# Reading an antibody interface with a bacterial stress protein

The target was a bacterial stress protein: MFRHIVLLAWTADATAEQKADAAAQLAKLPGAIPEIRHYEIGVDAGVNEGNHDLAVVADFDDVDGYLVYRDHPAHLAVITDYLKPILATRAAVQHQL

The starting binder was an antibody Fv: VH: EVQLVESGGGLVQPGGSLKLSCAASGFTFDDSWMNWVRQAPGKGLEWVARILIDFFSYDTYYADSVKDRFTISRDDSKNTAYLQMNNLKTEDTAVYYCARQASDKPGGLDYWGQGTLVTVSS VL: QTVVTQEPSLTVSPGGTVTLTCGSSTGAITYFNWVNWVQQKPGQAPRGLIGSTSNRFSGTPARFSGSLLGGKAALTLSGVQPEDEAEYYCLLLYPLSVVFGGGTKLTVL

Co-folded model of the target and the binder:
């Protein structure tokens, strides 16, 4: 099992609607991309200053499953239409389970 | 109108270097993955390199035949992709095309430039 | 090391139907190979026709259709026109690379 973890931070001018739309569109991806075995989205709880705003955890059978997800038109459309317009920073880590 | 215009080709001796440019217009350049594809005289198409977008940290990929000699890059502020070619060999002689890989719909190499000729001869 | 194989040449009469195929040395071609078909007329730059197996790019005539057939990708031309005389390349989009077939020279006689 291969785990992909992404942390996203939004720009200061991102609206609440834009942030909600971004999370909602990401949440639709498991329905379009069967290679996603587990998928979790979490809004930061606001406990510590300096945290990112949104976490995405996606699990795949292997690296090849992740690469299908990365290149999938549904995923790329979410990136271009909903994430990039409001994205300040992105960090990612991937590991075996 | 989508346009891709390659430049920077020419005659160079083996071991020399060239830098190709691909000027893009008529689409959102920073949403598209960019590829270089070459065609040796009388031969078929051969993929050379790909560069992703900023979201994926501009990750790059190369054909084995050019790995460690060629470097693909992009400047999104200039809507331009580049191919730095070092240690050129006679087998690198080809017309070099840039091609857009649309990331939104439908995926693939939909628009191509007219090409720029690179000739490597001693 | 992946080899993508196409028929070297095919001939078709105007108004006829022809199917070009694209096979991979590593196994059956699937939707997730994101197959493209590219047209190159003599003395011209290449032009994308079809991506993602069957999706026509803008400006691609409806007589061009893409499919998967028996573990290969297929490009079918129905009602072939003289202007369709060209070389046709398939390509597979792998996650870390792009692999072109050798091309099919289509002659319209």
């Amino acid at each position: 099992m291969f785990r992909h973890i992404v942390l996203l931070a939004w720009t200061a001018d991102a609206t609440a609607e834009q942030k909600a739309d971004a999370a909602a569109q990401l949440a639709k991806l498991p329905g379009a991309i069967p290679e996603i075995r587990h998928y979790e989205i979490g809004v930061d709880a606001g406990v510590n200053e300096g945290n990112h705003d949104l976490a995405v955890v996606a699990d795949f059978d292997d690296v090849d499953g992740y690469l299908v997800y990365r290149d999938h038109p549904a995923h790329l459309a979410v990136i271009t239409d909903y994430l990039k317009p409001i994205l300040a920073t992105r960090a990612a880590v991937q590991h075996q389970l | 109108e989508v346009q891709l215009v390659e430049s920077g080709g020419g005659l160079v001796q083996p071991g020399g270097s060239l830098k190709l440019s691909c000027a893009a217009s008529g689409f959102t350049f920073d949403d598209s993955w960019m590829n270089w594809v070459r065609q040796a005289p009388g031969k078929g198409l051969e993929w050379v390199a790909r560069i992703l977008i900023d979201f994926f940290s501009y990750d790059t990929y190369y054909a084995d035949s050019v790995k460690d000699r060629f470097t693909i890059s992009r400047d999104d502020s200039k809507n331009t992709a580049y191919l730095q070619m070092n240690n050129l060999k006679t087998e690198d002689t080809a017309v070099y095309y840039c091609a857009r890989q649309a990331s939104d719909k439908p995926g693939g190499l939909d628009y191509w430039g007219q090409g720029t000729l690179v000739t490597v001869s001693s | 090391q992946t080899v993508v194989t196409q028929e070297p040449s095919l001939t078709v009469s105007p108004g006829g139907t022809v199917t070009l195929t694209c096979g991979s040395s590593t196994g059956a071609i699937t939707y997730f190979n994101w197959v493209n078909w590219v047209q190159q007329k003599p003395g011209q730059a290449p032009r994308g026709l079809i991506g993602s197996t069957s999706n026509r790019f803008s400006g691609t005539p409806a007589r061009f259709s893409g499919s998967l057939l028996g573990g290969k990708a297929a490009l079918t031309l129905s009602g072939v026109q003289p202007e369709d005389e060209a070389e046709y390349y398939c390509l597979l989009l792998y996650p870390l690379s792009v692999v072109f077939g050798g091309g099919t020279k289509l002659t319209v006689l």

Numbering runs sequentially along each chain, not by an antibody scheme. Binder residues carry the label VH or VL, and unlabelled ones belong to the target. All structures and outcomes were computed rather than measured, so experiments might disagree.

The site was mostly helical, running from Leu67 to Arg90. It mixed hydrophobic residues, including Leu76, Ile79, Leu83 and Leu87, with charged ones such as Arg70, Asp71 and Lys84. Each mutant was built on, and compared with, the best design so far, called the baseline.

## Around Thr80 and Lys84

VH D31A removed a CDR-H1 aspartate that rested against Thr80 and formed a salt bridge with Lys84. The mutant ranked lower and was set aside. It could not be placed reliably on the target, but the missing charge pair was a plausible cause.

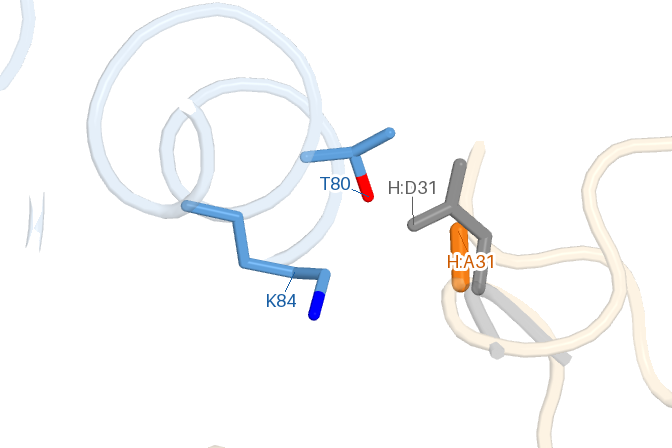
VH D31A beside Thr80 and Lys84, with the old side chain gray, the new one orange and target residues blue. The close-ups each come from a single predicted structure, whose polar contacts are dashed; only those that persist from model to model count as bonds in the text.

VH S103L replaced a CDR-H3 serine that only grazed Leu76, Ala77 and Thr80. The calculation strongly favored this mutant, which became the baseline. The leucine packed against Leu76 and Thr80, probably burying nonpolar surface that the small, polar serine had left open.

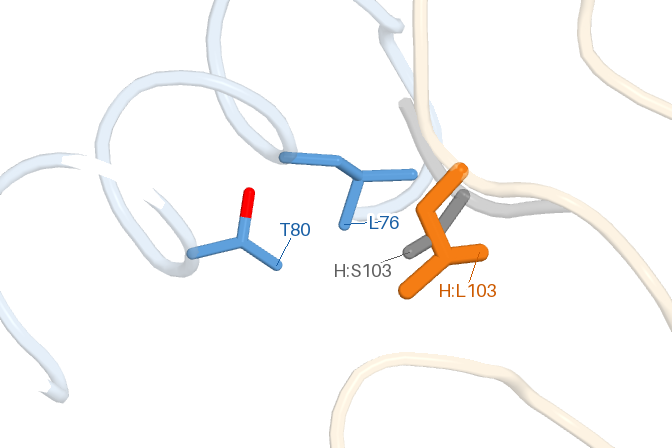
VH S103L with Leu76 and Thr80.

## The hydrophobic patch and Arg70

VH I53L/F55W altered CDR-H2, where VH Ile53 brushed Lys84 and VH Phe55 lay against Ile79, Leu83, Leu87 and Arg90, with a backbone hydrogen bond to that arginine. The pair was computed to be unfavorable and was dropped. The leucine remained marginal, while the tryptophan kept the old contacts and also reached Leu8. The contacts therefore did not explain the decline.

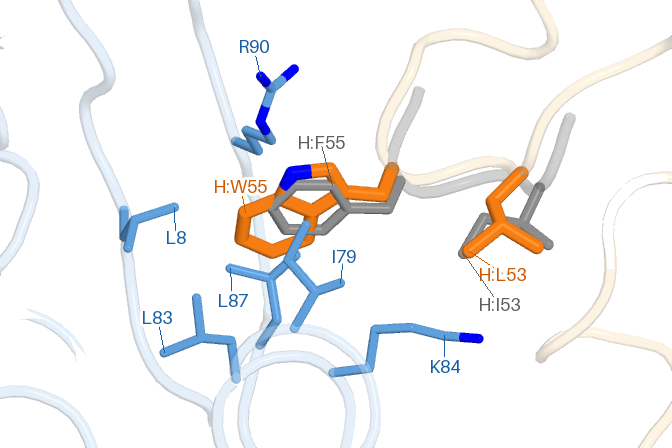
VH I53L/F55W with Leu8, Ile79, Leu83, Lys84, Leu87 and Arg90.

In VH L52Y/VL P95L, the original leucine had scarcely met Arg70, whereas the CDR-L3 proline touched Leu67 and made a backbone hydrogen bond to Arg70. This mutant ranked far lower, and the baseline stood. No dependable structure emerged. A loop loosened by losing proline, or crowding by tyrosine, could have been responsible.

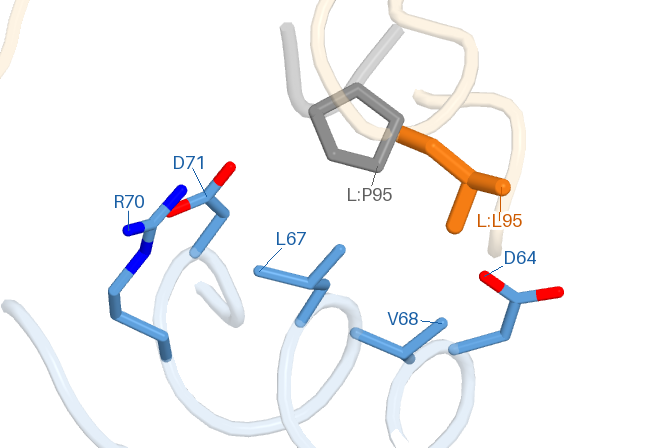
VL P95L with Asp64, Leu67, Val68, Arg70 and Asp71.

VH F56Q put an amide in place of a ring nestled among Arg70, His75, Leu76 and Ile79. It was predicted to destabilize the complex greatly and was not kept. Although its geometry was uncertain, this single mutation suggested that a flexible, polar side chain was a poor substitute for aromatic packing here.

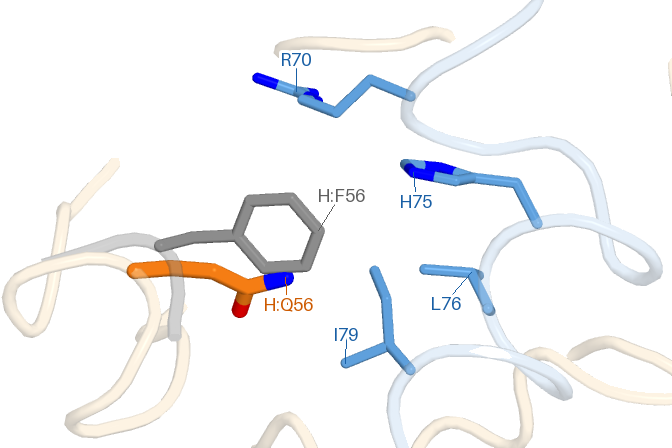
VH F56Q laid onto the baseline's pose, with Arg70, His75, Leu76 and Ile79.

VH F56Y/L103S added a hydroxyl to that same ring and removed the leucine covering Leu76 and Thr80. Strongly disfavored by the calculation, the pair was discarded. The tyrosine hydrogen-bonded to His75 and retained Arg70 and Ile79 but lost Leu76, while the serine hardly reached the helix. Both positions thus gave up packing on Leu76, though the return to serine alone might have explained the result.

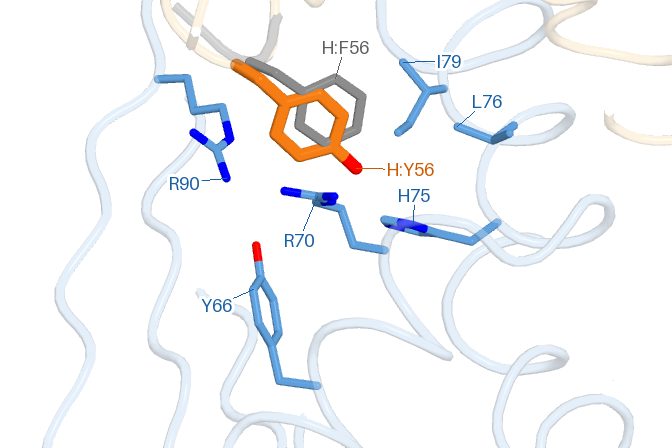
VH F56Y with Tyr66, Arg70, His75, Leu76, Ile79 and Arg90.

VH F55E/VL W34N exchanged two aromatics for polar residues: the phenylalanine on the patch around Leu83, and a CDR-L1 tryptophan on His72 and Pro73. The mutant ranked far below the baseline and went no further. Its placement was unresolved. Glutamate might have suited nearby Arg90, but burying a charge among hydrophobic residues is generally costly, and losing the tryptophan may also have mattered.

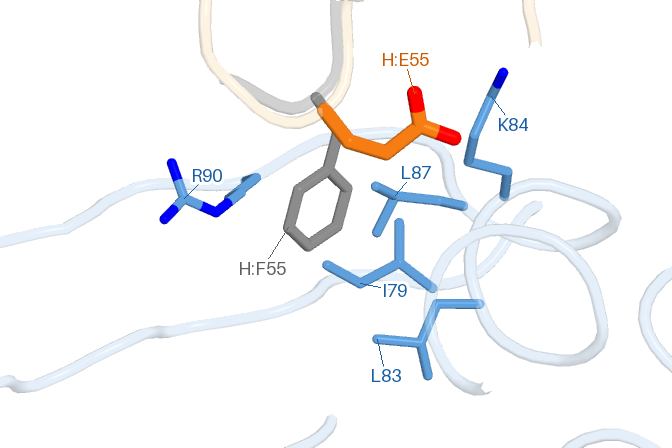
VH F55E superimposed on the baseline's pose, with Ile79, Leu83, Lys84, Leu87 and Arg90.

## From Lys84 to Pro73

VH D30S/VL W34F changed the same tryptophan along with an aspartate that held Lys84 through a salt bridge and a backbone hydrogen bond. The combination was computed to be highly unfavorable and was rejected. Serine preserved only the backbone bond, and phenylalanine touched Pro73 but not His72. Either loss could have contributed.

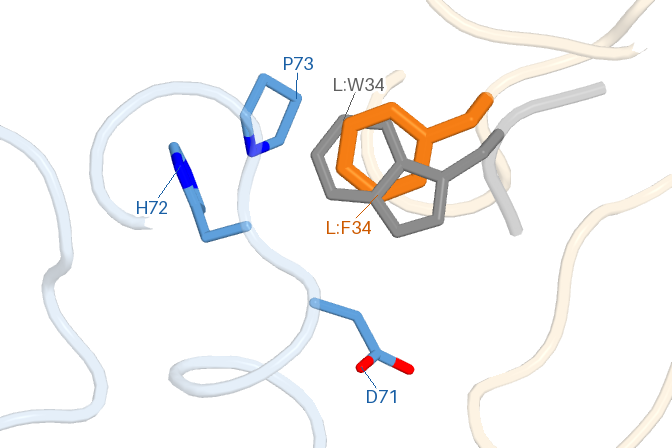
VL W34F with Asp71, His72 and Pro73.

VH D31W/F55V enlarged the residue facing Thr80 and Lys84 and shrank the one spanning Ile79, Leu83, Leu87 and Arg90. A large destabilization was predicted, leaving the baseline unchanged. The new contacts could not be assigned with confidence. Tryptophan cannot form a salt bridge, however, and valine was probably too short to cover the patch.

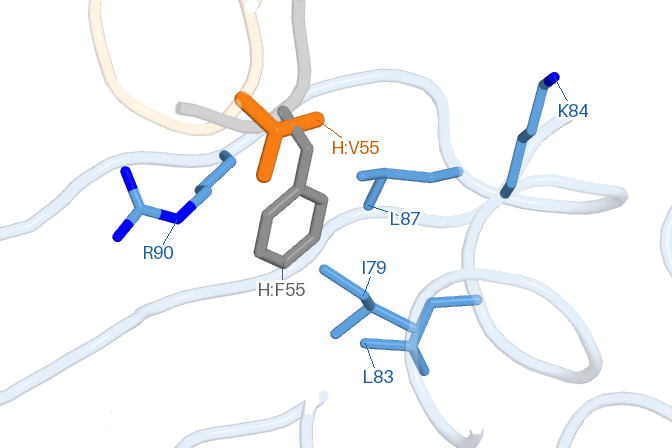
VH F55V with Ile79, Leu83, Lys84, Leu87 and Arg90.

VH K105E reversed the charge of a CDR-H3 residue with no consistent target contact. It ranked higher and was carried forward. The glutamate settled against Pro73, and elsewhere VL Phe32 picked up Glu35. No new salt bridge appeared, so the benefit may have come from packing or broader electrostatics.

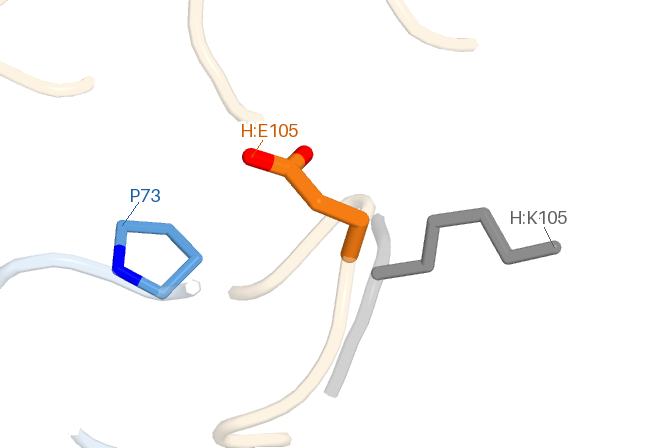
VH K105E with Pro73.

VH I53V/L103F trimmed the isoleucine that skimmed Lys84 and enlarged the leucine resting on Leu76. The calculation disfavored the pair, and neither mutation was retained. Valine made no lasting contact, while phenylalanine still met Leu76. VH Phe56 gained His75 and VL Leu96 gained Leu67, but VH Asp30 lost its backbone bond to Lys84, and VL Phe32 left Glu35 and Val68. Such scattered changes suggested that the Fv had shifted, perhaps to accommodate the ring.

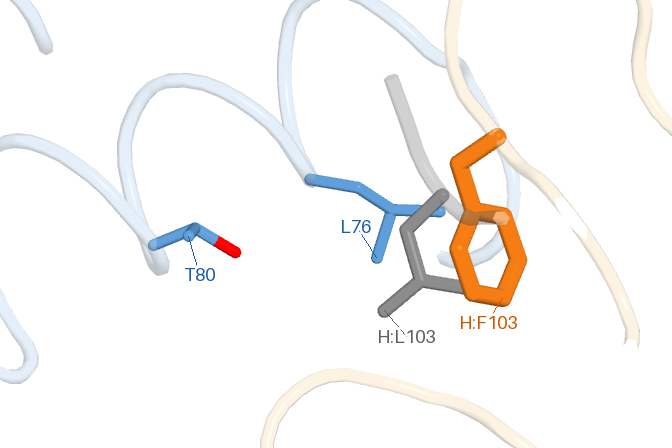
VH L103F with Leu76 and Thr80.

## The flanks at Asp71 and Lys84

VL P95S replaced the proline that sat on Leu67 and made a backbone bond to Arg70. This mutant ranked lower and was not adopted. Serine kept both interactions and added a hydrogen bond to Asp71, yet VL Phe32 lost Glu35 and Val68. Proline's rigidity may have been worth more than the extra bond.

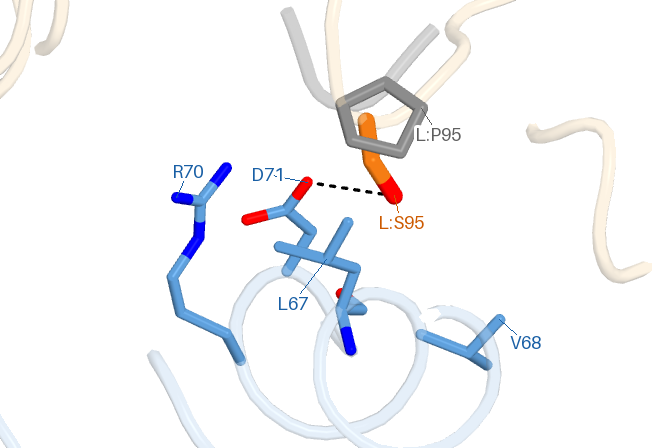
VL P95S with Leu67, Val68, Arg70 and Asp71.

VH D31F put a ring where aspartate had touched Thr80 and paired with Lys84. It was computed to be very unfavorable, so the aspartate stayed. Phenylalanine contacted both residues without a salt bridge, VH Asp30 lost its backbone bond, and VL Phe32 again left Glu35 and Val68. Together with the alanine and tryptophan mutants, this suggested that bulk could not replace the negative charge.

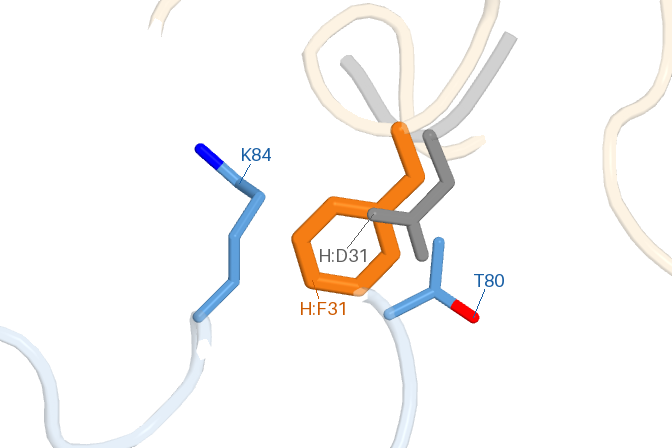
VH D31F with Thr80 and Lys84.

VH G107F/VL W34Y changed a CDR-H3 glycine with no persistent contact and the tryptophan on His72 and Pro73. Predicted to stabilize the complex, both mutations entered the baseline. Phenylalanine reached Pro73 and Leu76, while tyrosine kept only Pro73. Elsewhere, VH Asp31 lost Thr80 and VL Phe32 lost Glu35. The added packing may have outweighed these losses, but neither mutation was tested alone.

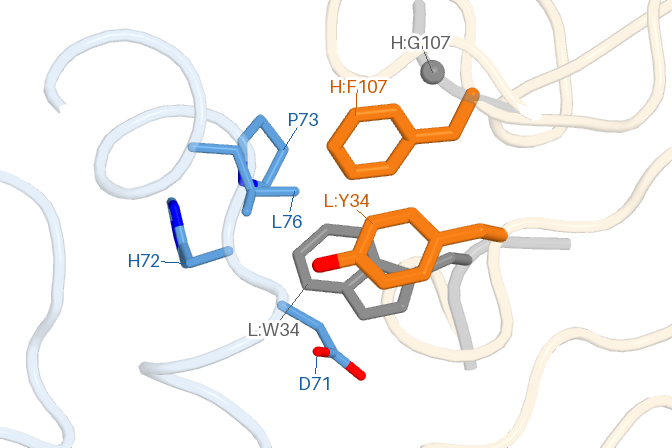
VH G107F/VL W34Y with Asp71, His72, Pro73 and Leu76.

VH D30E lengthened an aspartate whose only contact in this baseline was its backbone hydrogen bond to Lys84. The mutation was disfavored by the calculation and left out. Glutamate made the same bond, so the contacts offered no explanation.

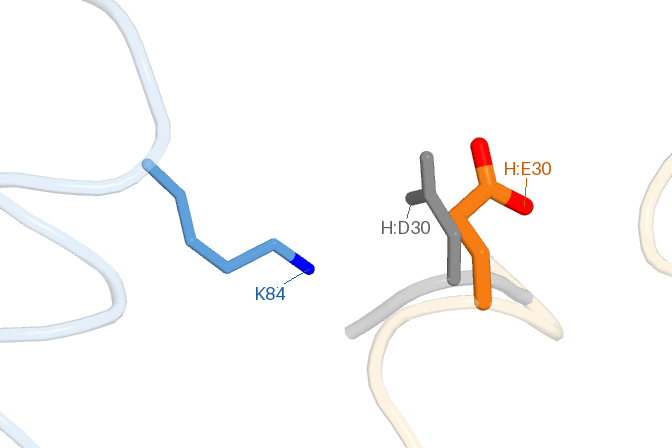
VH D30E with Lys84.

VH W33Y/F107V reduced both a CDR-H1 tryptophan lying against Asp71 and the phenylalanine on Pro73 and Leu76. The mutant ranked higher and became the baseline. Tyrosine hydrogen-bonded to Asp71, whereas valine only brushed Pro73. A hydroxyl plausibly suited the carboxylate better than ring packing did, although reduced bulk in CDR-H3 could also have helped.

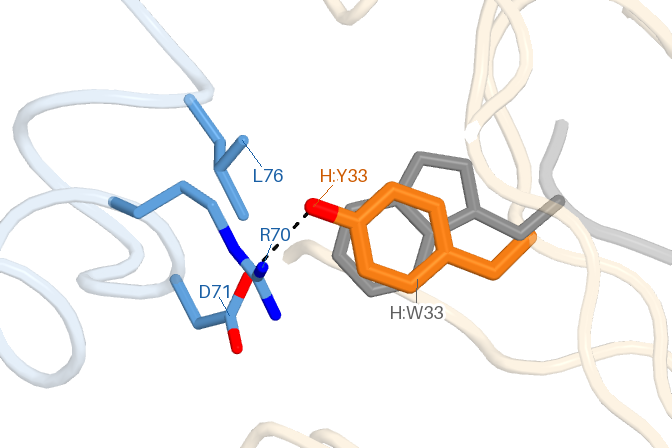
VH W33Y with Arg70, Asp71 and Leu76.

VH Y33I exchanged that tyrosine, the partner of Asp71, for a branched aliphatic residue. The calculation strongly disfavored it, and tyrosine was retained. Isoleucine made no stable target contact, probably because it lacked both the reach of the two aromatics and a hydrogen-bond donor in its side chain.

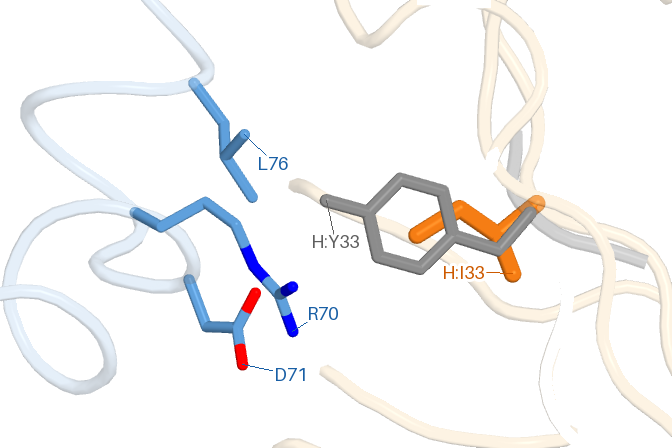
VH Y33I with Arg70, Asp71 and Leu76.

## The interface as a whole

The best design carried VH W33Y/S103L/K105E/G107V and VL W34Y. It ranked far higher than the start, and its interface was predicted with confidence.

Its sequence was: VH: EVQLVESGGGLVQPGGSLKLSCAASGFTFDDSYMNWVRQAPGKGLEWVARILIDFFSYDTYYADSVKDRFTISRDDSKNTAYLQMNNLKTEDTAVYYCARQALDEPVGLDYWGQGTLVTVSS VL: QTVVTQEPSLTVSPGGTVTLTCGSSTGAITYFNYVNWVQQKPGQAPRGLIGSTSNRFSGTPARFSGSLLGGKAALTLSGVQPEDEAEYYCLLLYPLSVVFGGGTKLTVL

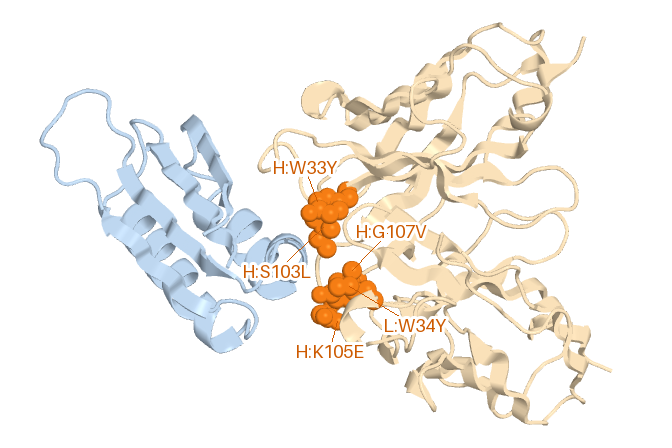
The whole final complex, with the target pale blue, the binder pale orange and side chains that differ from the start as orange spheres.

The predictions favored a hydrophobic center made of VH Phe55 on Leu8, Ile79, Leu83, Leu87 and Arg90, VH Phe56 on Arg70, His75, Leu76 and Ile79, and VH Leu103 on Leu76. Around it they favored specific polar partners: short acidic residues at VH Asp30 and VH Asp31 beside Lys84, and an aromatic hydrogen-bond donor, VH Tyr33, for Asp71. Rigid VL Pro95 was preferred beside Leu67, as was glutamate over lysine at VH position 105, although that residue showed no firm contact in the final model.

VL Tyr34, on Pro73, and VH Val107 were supported only as members of double mutants. The hydrogen bond from VH Tyr61 to Arg70 went untested, as did the possible repulsion between VH Arg50 and that same arginine.

The calculations argued against small or polar replacements for the central phenylalanines, against removing the charge facing Lys84, and against a short aliphatic residue opposite Asp71. Mutants that enlarged VH Phe55 or VH Leu103 also ranked lower, though each carried a second mutation. Overall, the predictions favored side chains matched in size and chemistry to their part of the site, and extra contacts alone did not ensure a higher rank.